# Fitting a nanobody to an archaeal adenylyltransferase

The surface this nanobody covers, on the protein adenylyltransferase of Methanococcus maripaludis, combines a hydrophobic helical patch, a run of lysines and a cluster of aspartates.

Target sequence: MIIMLSKTSILNDKRIQELCERENIVYLGLFGSYSRGEETKDSDIDFLVKFSGNKSLFKIIKISKELSKIFGKKVDLVTENSLSKYIKKDVLKDIEVIYNVE

Starting nanobody: EVQLVESGGGVVQPGGSLRLSCAASGFFIFFPDMYWYRQAAGIERELIASISGRGYADYVDSVKGRFTISRDNSENTMYLQMNSLRAEDTGLYYCARGKGDDQDDYDIDNPDYLYWGQGTLVTVSS

All structures and outcomes here are computed, and none has been tested in the laboratory. Residues are numbered sequentially along each chain, without an antibody numbering scheme.

At the start, the target's hydrophobic Leu57, Phe58 and Ile61 meet binder Tyr35 of CDR1, framework Leu47 and Val60, and Ile108 of CDR3. Binder Asp33 pairs with target Lys65 and Lys74, and binder Asp109 with target Lys62. From CDR2, Arg54 pairs with target Asp46, while Tyr56 lies against target Phe31, Asp76 and Val78.

Each mutant is built from and compared with the incumbent, the best design so far. All mutations are in the binder.

## 1. Ser50Phe

Ser50Phe is predicted to bind more tightly and becomes the incumbent. This CDR2 serine only grazes target Leu57 and Ile61, whereas phenylalanine rests against both. In this background, covering more of the hydrophobic patch probably accounts for the gain.

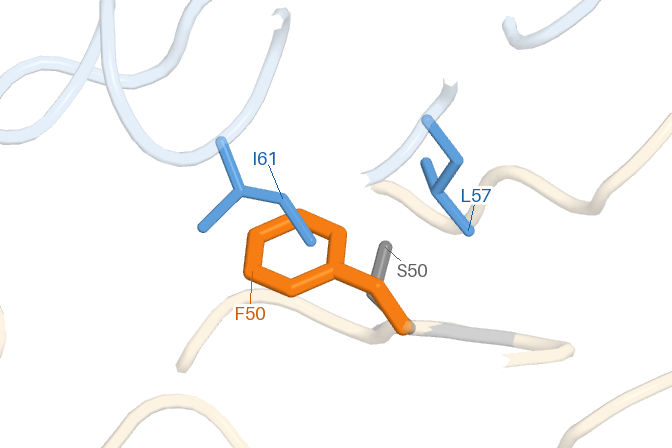
Ser50Phe beside target Leu57 and Ile61, with the old side chain gray, the new one orange and target residues blue. Only one of the repeated predictions is pictured each time, with dashes for its possible hydrogen bonds; only those that persist from model to model count as bonds in the text.

## 2. Ser52Asp + Tyr56Met

Ser52Asp + Tyr56Met is far less likely to bind, by the model, and is dropped. No reliable pose emerges, so only the old contacts offer clues. Binder Ser52 sits near target Lys74 and Asp76, and the latter may repel an aspartate. Methionine also removes the ring lying against target Phe31, Asp76 and Val78.

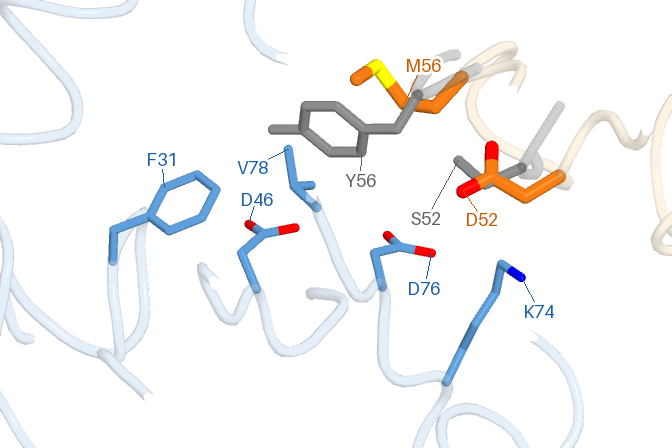
Ser52Asp + Tyr56Met with target Phe31, Asp46, Lys74, Asp76 and Val78.

## 3. Asp58Leu + Asp102Phe

Asp58Leu + Asp102Phe is expected to help, and both mutations are kept. In CDR2, leucine gives up a hydrogen bond to target Thr79 but offers target Leu57 a nonpolar neighbor. In CDR3, Asp102 has no lasting partner, whereas phenylalanine lies across target Ser68, Gly72, Lys73 and Lys74. Binder Asp105 also gains a salt bridge to target Lys65. Either mutation could supply the benefit.

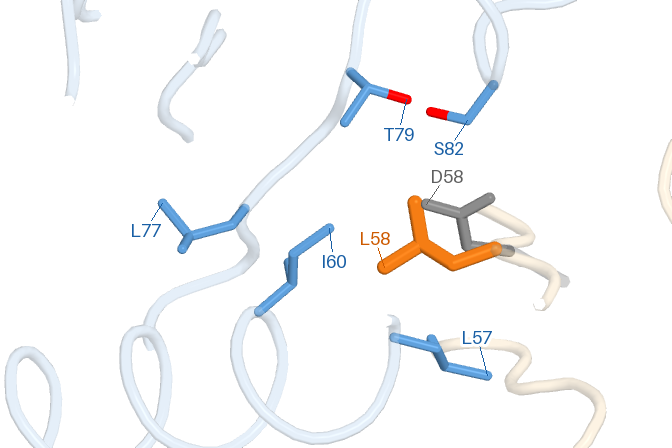
Asp58Leu with target Leu57, Ile60, Leu77, Thr79 and Ser82.

## 4. Ser52Lys + Tyr59Trp

Ser52Lys + Tyr59Trp is predicted to be very damaging, so the incumbent stands. The original CDR2 residues brush target Asp76 and Leu57, respectively, and the mutant cannot be placed with confidence. Lysine should complement the aspartate's charge, so excess bulk at either position is a plausible cause.

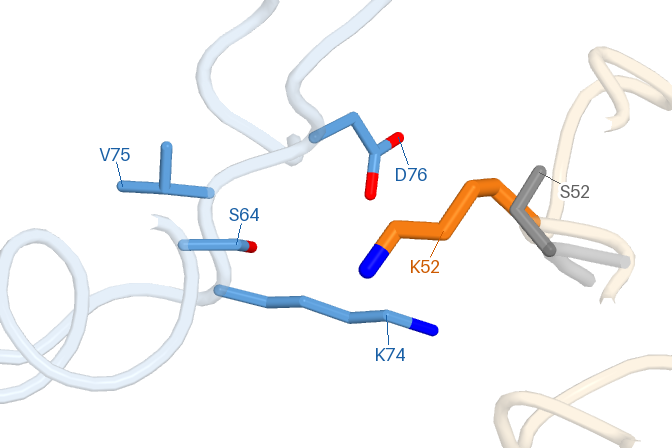
Ser52Lys with target Ser64, Lys74, Val75 and Asp76.

## 5. Gly98Phe + Tyr113Asp

Tighter binding is predicted for Gly98Phe + Tyr113Asp, the new incumbent. Neither CDR3 position holds a steady target contact before or after, which suggests an indirect effect on loop shape. Target Lys65 exchanges salt bridges with binder Asp33 and Asp105 for backbone hydrogen bonds with binder Asp104 and Tyr106. Binder Ile108 now also reaches target Lys62.

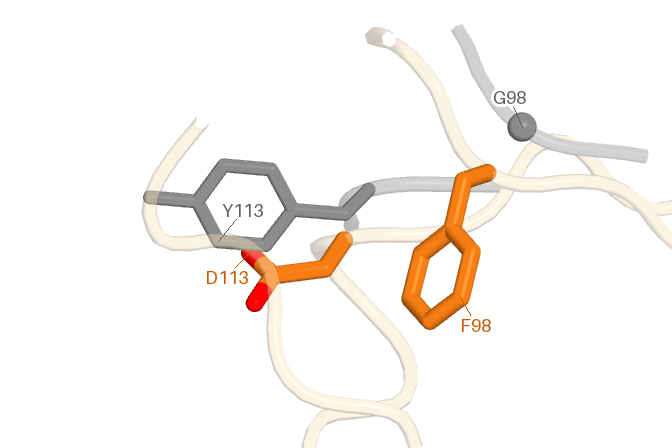
Gly98Phe + Tyr113Asp, with no target residue near enough to draw.

## 6. Leu58Ile

Leu58Ile is predicted to be tolerated, with no gain to displace the incumbent. Both isomers touch target Leu57, while isoleucine trades target Thr79 for Ile60. Nearby, target Asp76 loses contact with binder Arg54 and Tyr56, and that tyrosine gains target Leu83. The site seems to accept either aliphatic shape.

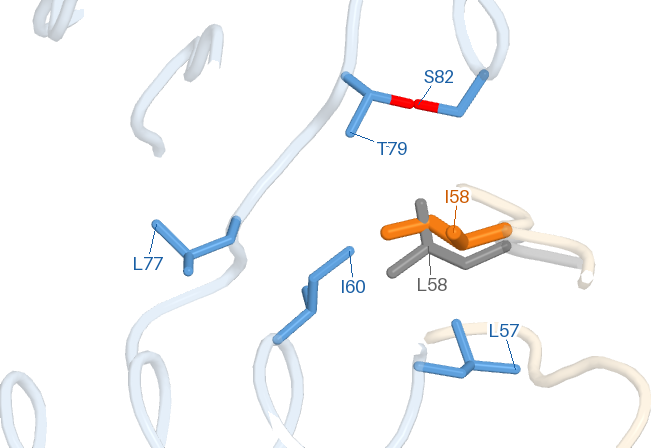
Leu58Ile with target Leu57, Ile60, Leu77, Thr79 and Ser82.

## 7. Asp33Glu + Phe50His

Asp33Glu + Phe50His is predicted to bind more weakly and is set aside. Glutamate preserves the CDR1 salt bridge to target Lys74, but the more polar histidine keeps target Leu57 and loses Ile61. Binder Arg54 also loses salt bridges to target Asp44 and Asp76. The cost could lie in the longer acid or in a polar ring on the hydrophobic patch.

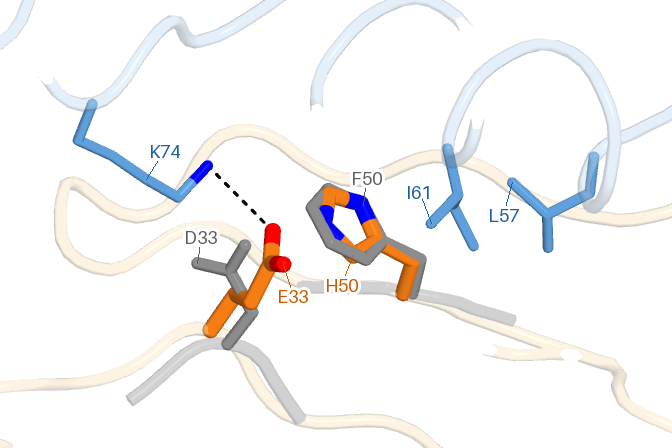
Asp33Glu + Phe50His with target Leu57, Ile61 and Lys74.

## 8. Ala57Leu + Phe102Leu

Ala57Leu + Phe102Leu is expected to hurt badly, and neither mutation is kept. Binder Leu102 retains target Lys73 and Lys74 but leaves Ser68 and Gly72, perhaps because it lacks a broad, flat face. In CDR2, position 57 grows yet still only skims target Ser82. Binder Arg54 and Leu58 lose contacts too, so that bulk may disturb the loop.

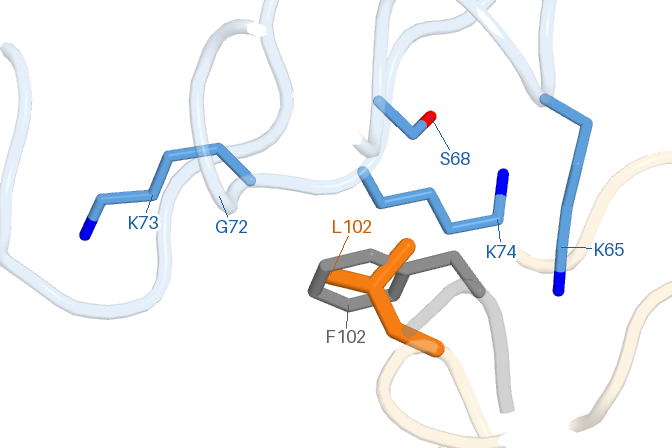
Phe102Leu with target Lys65, Ser68, Gly72, Lys73 and Lys74.

## 9. Tyr59Ile + Ile108Phe

Tyr59Ile + Ile108Phe leaves predicted binding about the same, and the incumbent stays. Position 59 loses a marginal contact with target Leu57. Binder Phe108 still covers target Phe58 and Ile61, reaching Lys65 instead of Lys62. Target Lys65 loses its bonds to the CDR3 backbone but gains binder Tyr35 and Phe98 as partners, so the changes may offset each other.

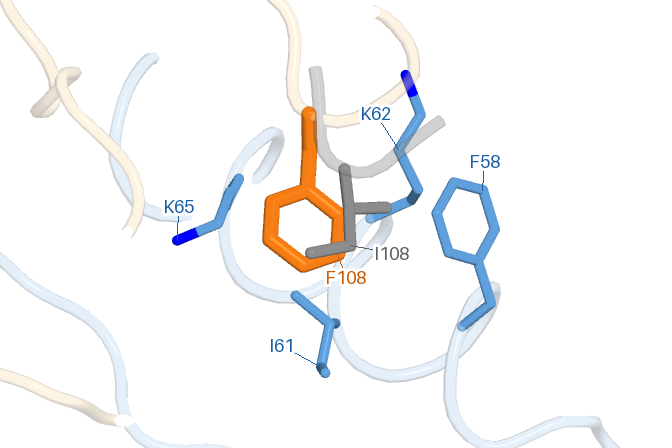
Ile108Phe with target Phe58, Ile61, Lys62 and Lys65.

## 10. Ser52Arg + Phe102Pro

By the model, Ser52Arg + Phe102Pro is much less likely to bind, and it is discarded. There is no dependable pose to inspect. Arginine may crowd the space beside target Asp76, while proline removes the aromatic ring from the target's Gly72 to Lys74 loop and restricts the CDR3 backbone.

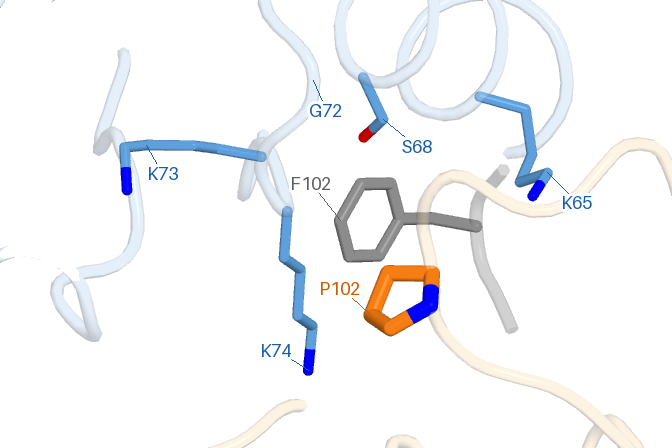
Phe102Pro with target Lys65, Ser68, Gly72, Lys73 and Lys74.

## 11. Ser52Gly + Ala57Val

Much weaker binding is predicted for Ser52Gly + Ala57Val, leaving the incumbent in place. Glycine loses serine's light touch on target Asp76, valine stays at the fringe of target Ser82, and binder Arg54 loses its salt bridge to target Asp44. These modest changes do not explain so large a drop. A flexible glycine or a branched valine might alter the shape of CDR2.

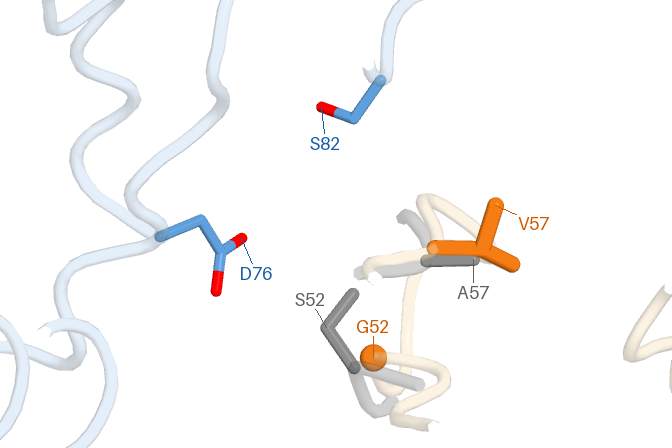
Ser52Gly + Ala57Val with target Asp76 and Ser82.

## 12. Asp33Ser + Asp105Tyr

Asp33Ser + Asp105Tyr is predicted to be severely damaging and is not retained. In the incumbent, these aspartates pair with target Lys74 and Lys69, respectively. The mutant adopts a different pose, with its serine faintly touching target Ser82 and its tyrosine grazing target Asn54 and Asn81. One or both charge pairs probably help orient the nanobody.

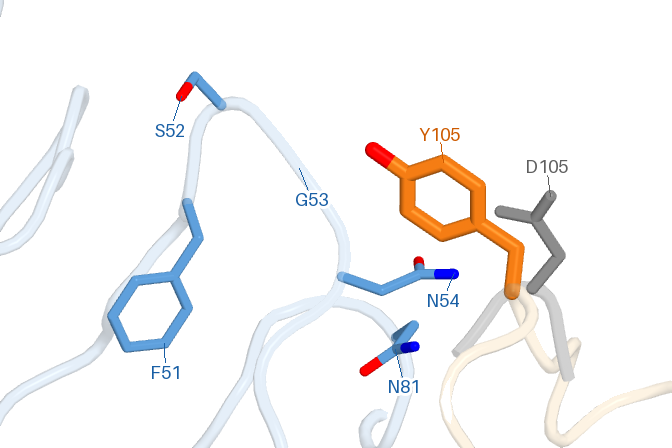
Asp105Tyr near target Phe51, Ser52, Gly53, Asn54 and Asn81, with the old binder laid onto the new pose.

## 13. Phe50Ser + Arg54Lys

Phe50Ser + Arg54Lys is predicted to be advantageous and takes over as incumbent. Position 50 returns to serine and its slight contact with target Leu57 and Ile61. Arginine pairs with target Asp44, Asp46 and Asp76, but lysine only with Asp46. Meanwhile, binder Ala57 gains a backbone hydrogen bond to target Ser82.

The side-chain contacts alone do not explain the improvement, though CDR2 may sit more comfortably. Phe50, helpful in mutant 1, is dispensable in this combination.

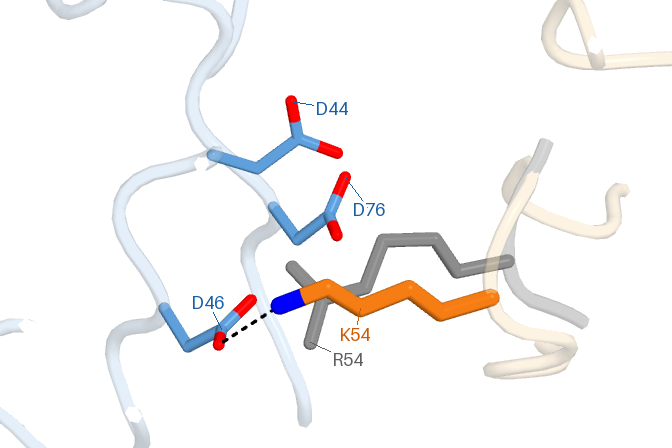
Arg54Lys with target Asp44, Asp46 and Asp76.

## 14. Tyr59Leu

Tyr59Leu is expected to make little difference, so tyrosine remains. The ring scarcely reaches target Leu57, and leucine makes no lasting contact. This side chain appears to contribute little to the interface.

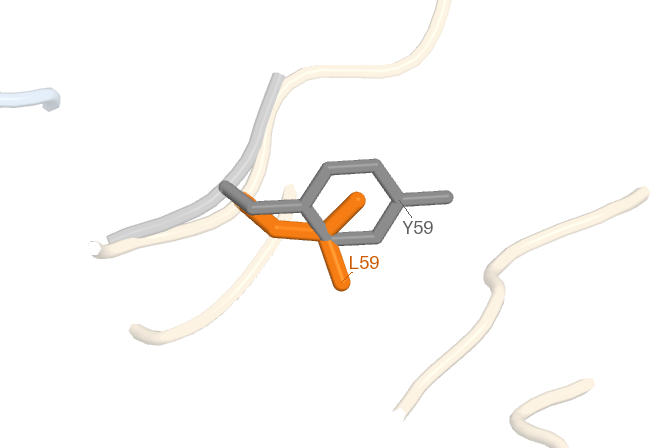
Tyr59Leu, with no target residue near enough to draw.

## 15. Tyr56Glu + Tyr106Trp

Tyr56Glu + Tyr106Trp is predicted to bind far more weakly, and the incumbent holds. Binder Tyr56 nestles against target Phe31, Asp76, Val78 and Leu83, while glutamate engages none of them. In CDR3, tryptophan replaces a backbone hydrogen bond to target Lys65 with packing against Ile61 and Lys65. Swapping a well-seated ring for an acid near the aspartate cluster is the likelier cause, although neither mutation is tested alone.

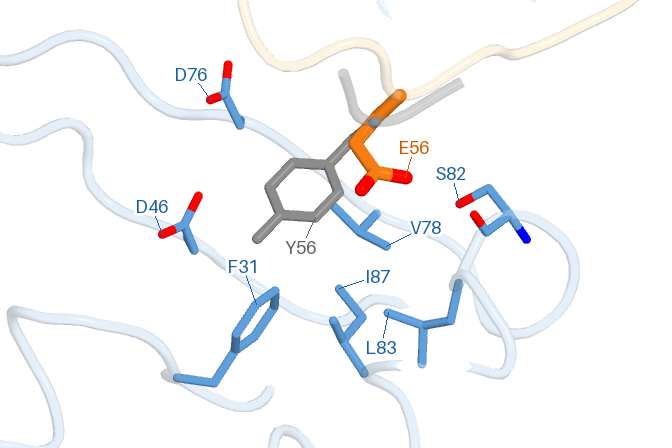
Tyr56Glu with target Phe31, Asp76, Val78, Leu83 and their neighbors.

## 16. Tyr106Asp

Tyr106Asp is predicted to be tolerated, but is not carried forward. The backbone hydrogen bond to target Lys65 fades to a glancing contact, while binder Phe98 gains target Ile61, perhaps compensating. Position 106 does not seem to need a ring.

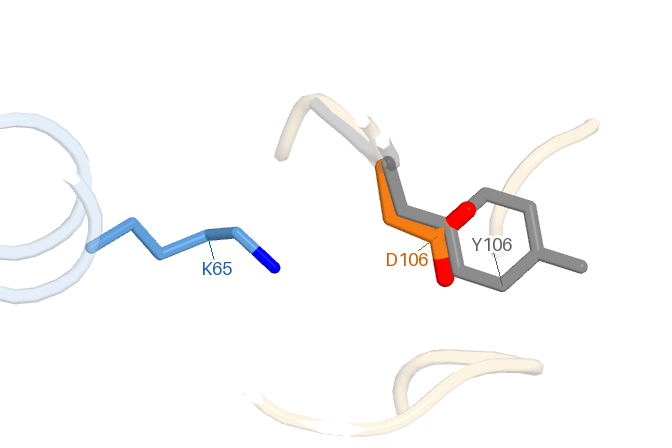
Tyr106Asp with target Lys65.

## 17. Leu58Thr + Ile108Ala

Leu58Thr + Ile108Ala is expected to hurt, so the incumbent is unchanged. Threonine keeps target Leu57 and exchanges packing against Thr79 for a hydrogen bond to Ser82. Alanine still touches target Phe58 and Ile61 but loses Lys62. Both mutations reduce nonpolar surface, which may outweigh the new contacts made by binder Tyr37 and Phe98.

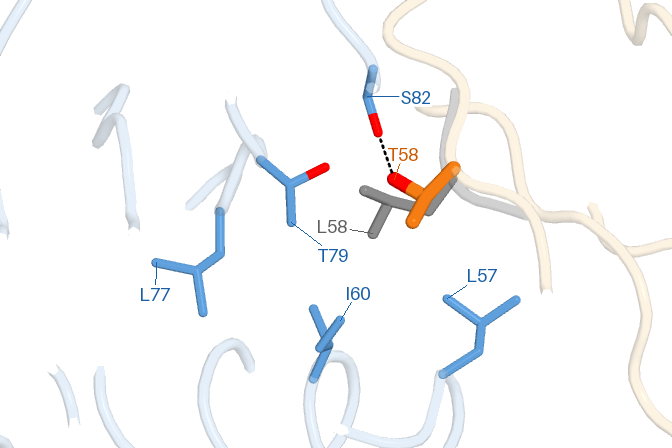
Leu58Thr with target Leu57, Ile60, Leu77, Thr79 and Ser82.

## What this target wants from a binder

The best design overall is mutant 13, which carries Arg54Lys + Asp58Leu + Gly98Phe + Asp102Phe + Tyr113Asp relative to the start. It is predicted to bind far more tightly than the starting nanobody, and its interface is modelled with confidence.

Final sequence: EVQLVESGGGVVQPGGSLRLSCAASGFFIFFPDMYWYRQAAGIERELIASISGKGYALYVDSVKGRFTISRDNSENTMYLQMNSLRAEDTGLYYCARFKGDFQDDYDIDNPDDLYWGQGTLVTVSS

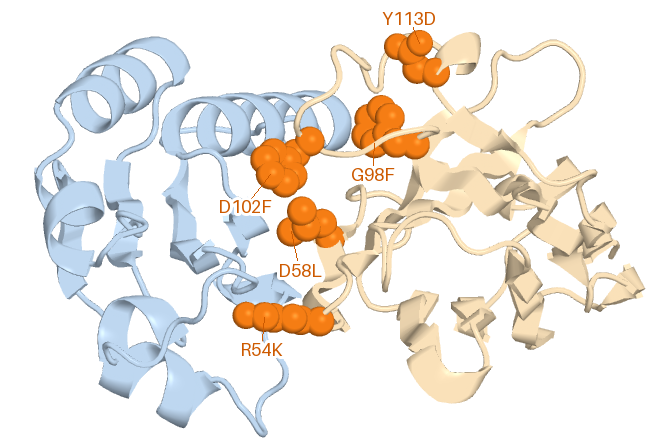
The final complex, with the target pale blue, the binder pale orange and side chains that differ from the start as orange spheres.

The predictions favor nonpolar cover for target Leu57, Phe58 and Ile61, supplied by binder Tyr35, Leu47, Leu58, Val60 and Ile108. Isoleucine also serves at position 58, and phenylalanine appears acceptable at 108. Beyond this patch, they favor aromatic rings at binder position 56, against target Phe31 and Val78, and at 102, against the target's Gly72 loop.

Complementary charges complete the modelled interface: binder Asp33, Asp105 and Asp109 face target Lys74, Lys69 and Lys62, and binder Lys54 faces target Asp46. Binder Phe98 and Asp113 are favored as a pair, probably through loop shape, while positions 59 and 106 allow some variation.

The predictions argue against removing the binder's rings at 56 and 102, stripping the acids from 33 and 105 together, or shrinking 58 and 108 together. They also favor leaving binder Ser52 and Ala57 alone. Every mutant that changes either fares far worse, though always with another mutation present, which suggests that a small residue can matter even when its side chain hardly meets the target.